# Side-chain swaps in a minibinder against a Thalassospira ATPase

The starting design was a 94-residue minibinder: MVFIIKPVDASEEEEKAGLEFLKKYDIGEKIVMSDEELDEFFSKISEILGGAEVKVIPNGPDDPEVLFIYNLKNGKIEILLYKKENAIKVKVYE

Its target was a Thalassospira ATPase, possibly a single domain of it: MQTPITSNLVVLTGGPGTGKTTLINHLDDRGFDTSPEVARAIIEEQIERGGTALPWDDNDAYAGLMYRRSIRAWQEGIQNHPRTVFCDRGLPDTLAHRRLSGLPENPDLMRAIKTYRYHRVAFVLPPWSEIYKTDAARTQSFSEAVRTYVVLCRTYHECGYELVEIRKGPVEQRAAQILARLKL

The two are predicted to dock like this:
Amino acid sequence: MQTPITSNLVVLTGGPGTGKTTLINHLDDRGFDTSPEVARAIIEEQIERGGTALPWDDNDAYAGLMYRRSIRAWQEGIQNHPRTVFCDRGLPDTLAHRRLSGLPENPDLMRAIKTYRYHRVAFVLPPWSEIYKTDAARTQSFSEAVRTYVVLCRTYHECGYELVEIRKGPVEQRAAQILARLKL
Amino acid sequence: MVFIIKPVDASEEEEKAGLEFLKKYDIGEKIVMSDEELDEFFSKISEILGGAEVKVIPNGPDDPEVLFIYNLKNGKIEILLYKKENAIKVKVYE
């Protein structure tokens, strides 16, 4: 076996409005450990304090906060070993964000991605979802949603993860797919 | 560049359902759709067959931007997405 130790941290990723939060909350309600995404907390804090580390302002500073808080979340989650922790995004999501934004590569982020490893299988939610159409704060077209999906998948693959796409459906069926693939 | 996404294996019944769904479309023809129609199309085929292999095809005149490949037991389905035109082309190989 070329990967002798499997991390307990399982990443769920996907573009905005793909139903990822609903799925994470469902797993939490079923008694699984979960780790929330860092993006919302960063945005709320920056707006509250009048800071500029936001995707629509100083995006590089925002990506820096994503990176550092993702490492902290990883460090906390690994302490649950061997219990599985379902992570709402992971470190490669910061790399995908930088790529989508045209930001240059960050060597510290690349080192962190190699250092702080998640479970070898990551799960991706497809962009084919009516949910993204009801998000009034987002005006992303279908073409943009597909672009985000492709960049996320490419990024995770390049970081050495096996990707499994979750079939669209009721949240219970989506969770069942993940649990069956993980034999949980 | 080719991404490897590992779909949940489709059953023979699911493969038949996917092919039946695709009969609604002119196989081999470029079909322009609204954003809503594209979303519904991909939502339904993904629900039936699961995830696809995905390729980003480098440009050329009329080149598709994204190719989705569903591998079947005895063939494959290719769906080309022309993002700029909001159009698809479906190819079925048996």

Nothing was tested at the bench; all structures and binding effects were computed.

The binder's first strand laid F3 and I5 against target V150, C153, R154 and L163. Its second helix covered target W128 and F142, chiefly through L38, D39 and F42, while binder E14 formed a salt bridge with target R167. Each mutant was compared with the parent sequence, the best design up to that point.

## L to K at position 38, F to L at position 68

Predicted binding was far weaker, and no reliable pose emerged. Binder L38 had rested on target F142, and binder F68 on target W128. A charged side chain and a smaller one probably covered these rings poorly.

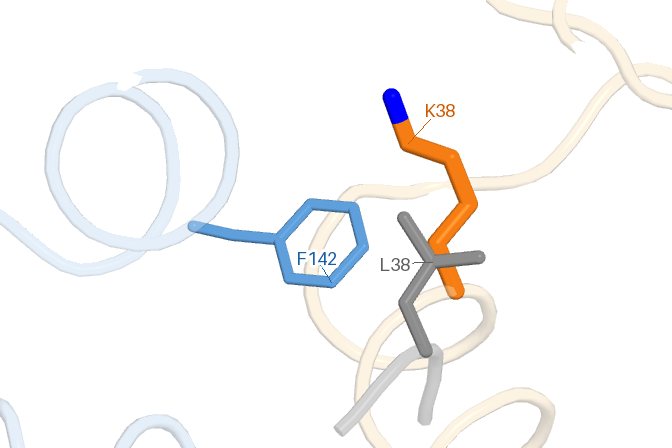
L to K at 38 near target F142, with the old side chain gray, the new orange and target residues blue. Each close-up shows one of several predicted models, with close polar atoms joined by dashes; some don't hold up in repeat predictions, and the text doesn't count them.

## M to Y at position 1, A to E at 10, D to L at 35, V to W at 56

These swaps were expected to hurt badly. Binder M1 had met target R154, and binder D35 target F142. Tryptophan may have crowded target V150, but the mutant's placement was uncertain.

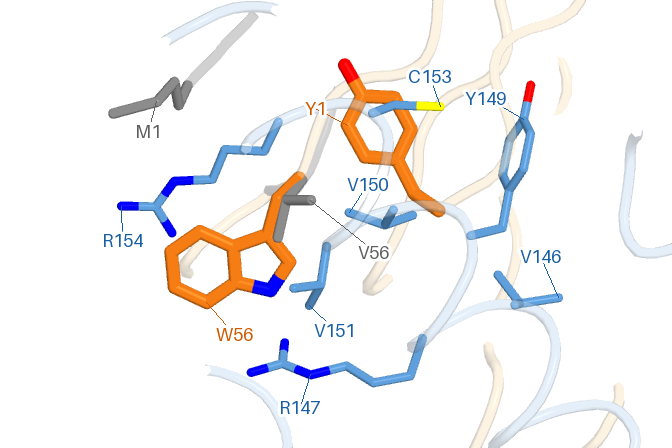
M to Y at 1 and V to W at 56, overlaid on the parent pose near target V150 and R154.

## I to M at position 4, E to K at 47, V to E at 54

The modelled interaction became much weaker, with no dependable docking. The original residues had only grazed the target, so their contacts did not explain the loss.

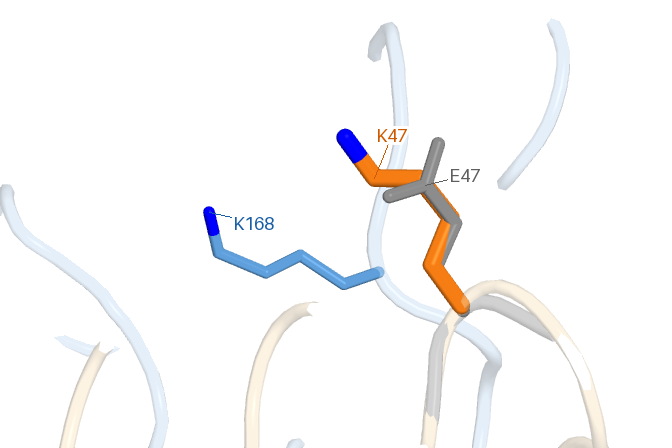
E to K at 47, overlaid on the parent pose near target K168.

## K to F at position 6, S to E at 43 and 46, G to S at 50

This set was predicted to destabilize the complex greatly, leaving its geometry unresolved. The binder's helical serines had hydrogen-bonded to target K168 and E165. Glutamate at 46 plausibly replaced the latter bond with repulsion.

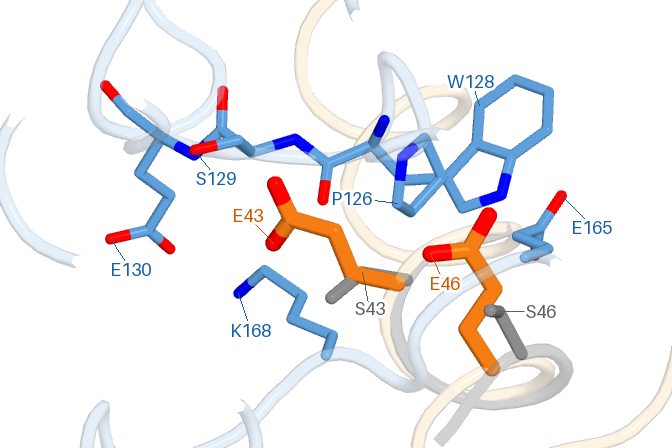
S to E at 43 and 46, overlaid on the parent pose near target W128, E165 and K168.

## M to Y at position 1, F to G at 3, I to L at 4, L to F at 38

Predicted binding fell sharply, without a settled pose. Glycine removed the ring lying against target V150 and R154 and may have loosened the first strand, though no swap was isolated.

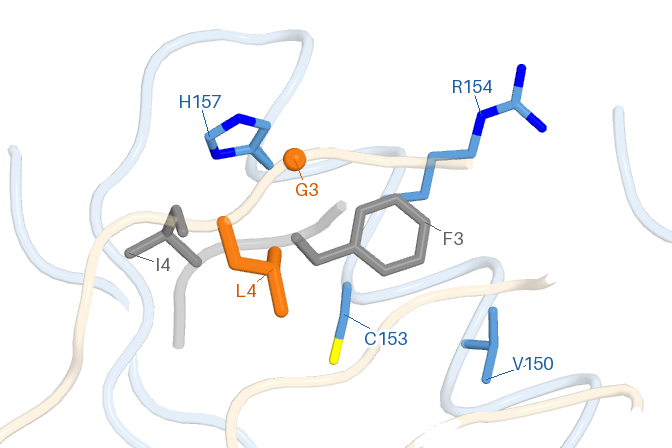
F to G at 3 and I to L at 4, overlaid on the parent pose near target V150, R154 and H157.

## A to S at position 52, P to D at 64

The pair was expected to help and entered the parent sequence. Neither new loop residue touched the target steadily, and binder S43 lost its hydrogen bond to target K168, so the contacts left the gain unexplained.

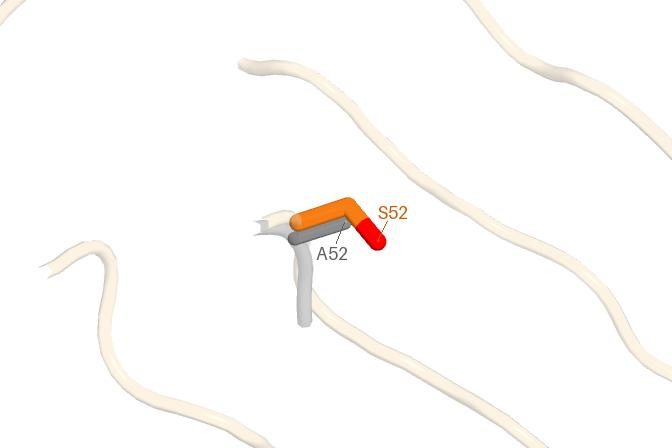
A to S at 52, with no target residue close enough to draw.

## E to V at position 14, L to P at 38, V to L at 54, L to I at 81

These swaps were predicted to be very harmful, and the mutant could not be placed reliably. Valine removed the charge paired with target R167, while proline probably distorted the helix facing target F142.

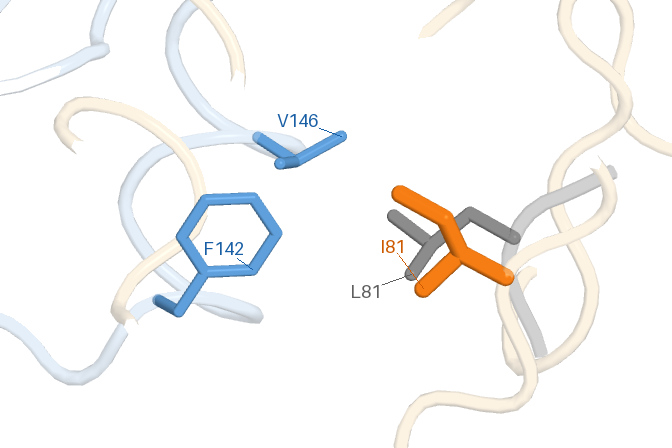
L to I at 81, overlaid on the parent pose near target F142 and V146.

## F to K at position 3, K to L at 6, N to E at 59

The modelled interaction grew much stronger, and all three swaps were kept. None of these positions had steady target contacts in the current parent. Now binder L6 leaned on target E165, and binder S46 and G50 gained hydrogen bonds to target K168 and R167, respectively. Better overall seating may have mattered more than any one side chain.

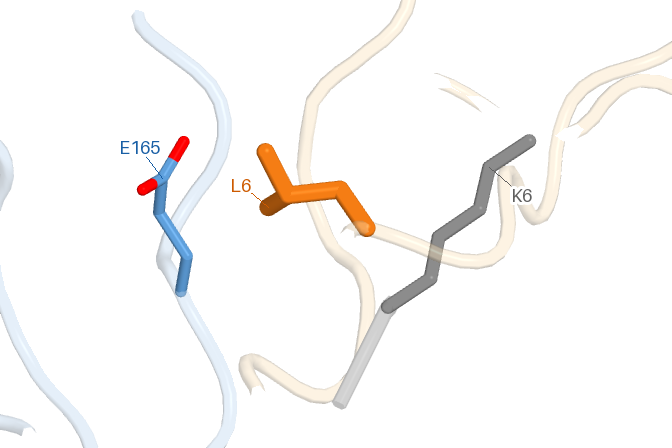
K to L at 6 near target E165, with the old binder overlaid on the new pose.

## D to M at position 35, V to D at 54, F to W at 68

Predicted binding was much weaker, with no trustworthy pose. Binder D35 had hydrogen-bonded to the backbone of target F142, a role ill-suited to methionine. Binder V54 had lain against target E165, which would probably repel aspartate.

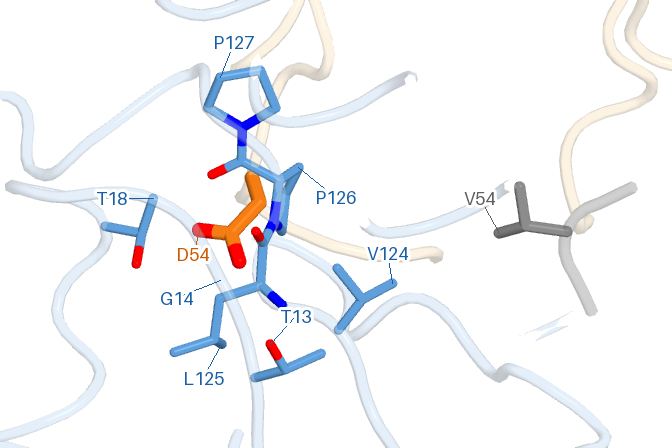
V to D at 54, overlaid on the parent pose with target V124, L125 and P126.

## I to K at position 4, E to F at 53

Together these were expected to hurt severely, and docking became uncertain. Removing the binder's negative charge near target E162 might seem attractive, but lysine also replaced a hydrophobic partner of target Y149, perhaps at greater cost.

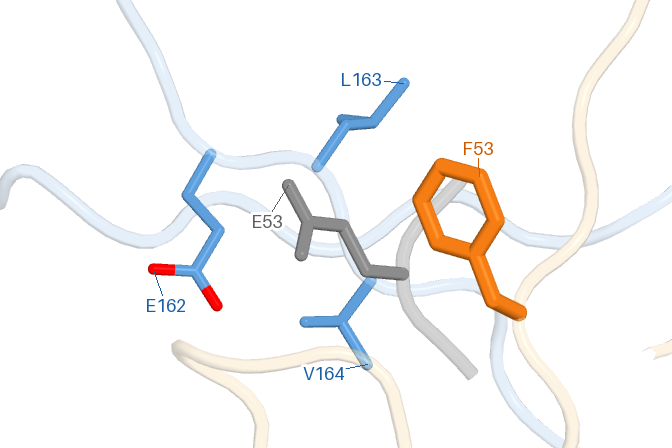
E to F at 53, overlaid on the parent pose near target E162 and V164.

## D to W at position 9, D to F at 39, I to A at 48, G to R at 51

The modelled interaction weakened. Binder F39 reached target P127, F142 and A145 but gave up the salt bridge to target R138. Binder R51 lost glycine's backbone hydrogen bond with target E165. The added packing apparently did not repay such losses.

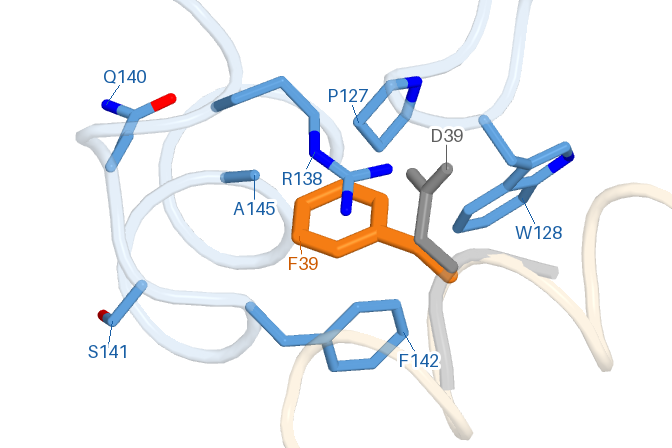
D to F at 39 among target P127, R138, F142 and A145.

## A to W at position 10, E to D at 14, E to W at 47

These swaps were predicted to destabilize the complex markedly. The pose shifted: binder W47 met target R167, but the shorter D14 made no salt bridge, and binder S46 lost its bond to target K168.

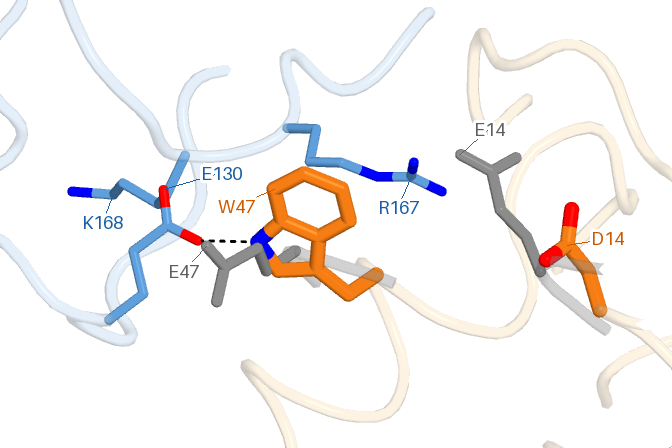
E to W at 47 and E to D at 14, with target R167 and K168.

## I to E at position 4, D to E at 63

Predicted binding dropped steeply, leaving no clear pose. Binder D63 had only brushed target R147, so placing charge against target Y149 at position 4 was the likelier cause.

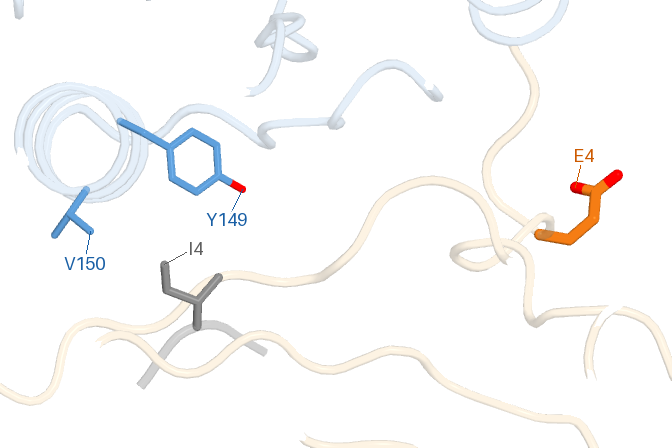
I to E at 4, overlaid on the parent pose near target Y149 and V150.

## D to E at position 39, S to E at 46, V to I at 54 and 66

Though mostly conservative, the set was predicted to be very harmful. Binder E46 sat near the like-charged target E165. Binder I54 lay against target Y149 and V150, without valine's backbone bond to target L163, suggesting a displaced loop.

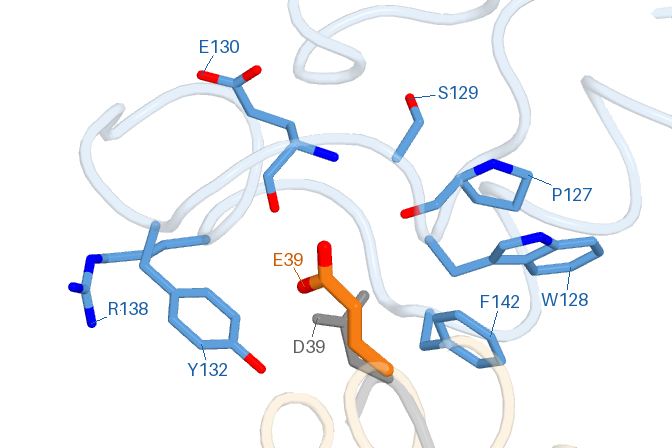
D to E at 39 among target W128, Y132 and F142.

## E to K at position 14, D to V at 39

The pair was predicted to be harmless but no real help, and the parent sequence stayed. Binder K14 turned a salt bridge with target R167 into a like-charge encounter. Binder V39 gave up target R138 but touched both target W128 and F142. Gains and losses may have cancelled.

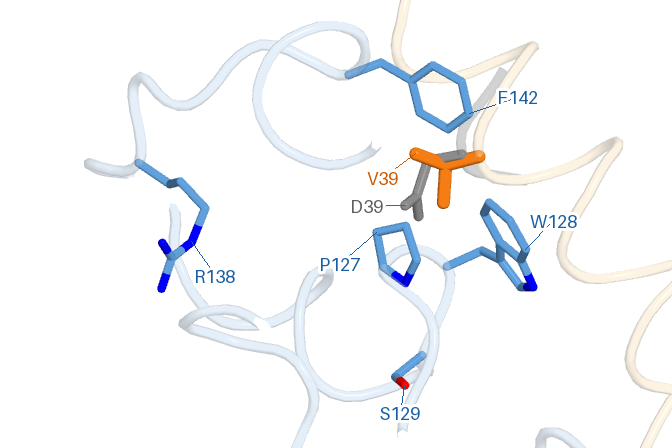
D to V at 39 near target W128, R138 and F142.

## V to A at position 2, L to F at 19, D to V at 39, K to D at 84

Predicted binding was stronger, and the swaps were kept. In a shifted pose, binder V39 nestled among target W128, I131 and F142, a plausible home for a small hydrophobic side chain. Binder E53 gained a salt bridge to target R181 as binder E14 lost its own. The other swapped residues made little or no contact, but indirect effects remained possible.

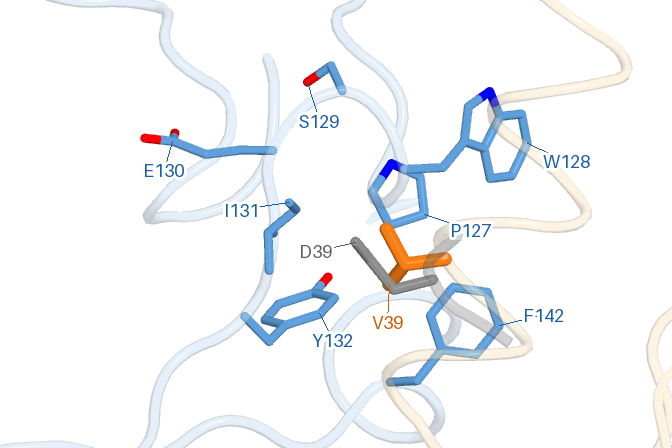
D to V at 39 among target W128, I131 and F142.

## The resulting design and the target's preferences

That last mutant was the best overall, with far stronger predicted binding than the start and a confidently modelled interface. It carried the new residues A2, K3, L6, F19, V39, S52, E59, D64 and D84.

Final sequence: MAKIILPVDASEEEEKAGFEFLKKYDIGEKIVMSDEELVEFFSKISEILGGSEVKVIPEGPDDDEVLFIYNLKNGKIEILLYKDENAIKVKVYE

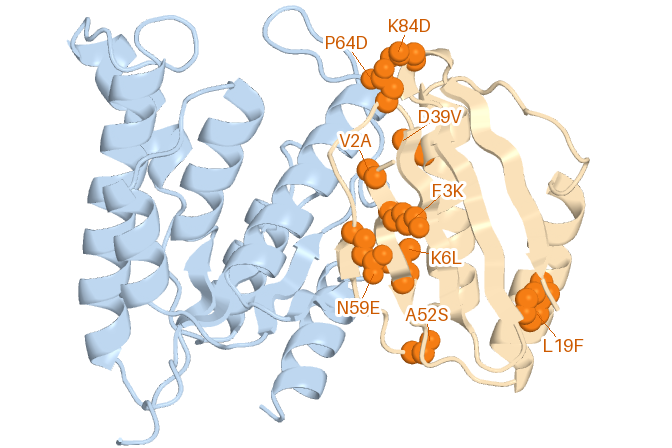
The final complex, target pale blue and binder pale orange, with changed side chains as orange spheres.

The predictions favored hydrophobic cover for target W128, I131 and F142, supplied by binder L38, V39, F42, F68 and L81. Binder I4 and V66 added aliphatic packing around target Y149 and V150. The binder loop from G50 to V56 made backbone hydrogen bonds along target L163, E165 and R167. Short polar side chains suited binder positions 35, 43 and 46, while binder E53, K55 and D62 complemented target R181, E162 and R147, respectively.

The predictions disfavored mutants with charge at binder positions 4, 38 or 54, glutamate at 46, or proline in the second helix. Even conservative swaps at 4 and 54 appeared only in mutants with much weaker predicted binding. Because swaps always came in groups, each single-position preference remained an inference.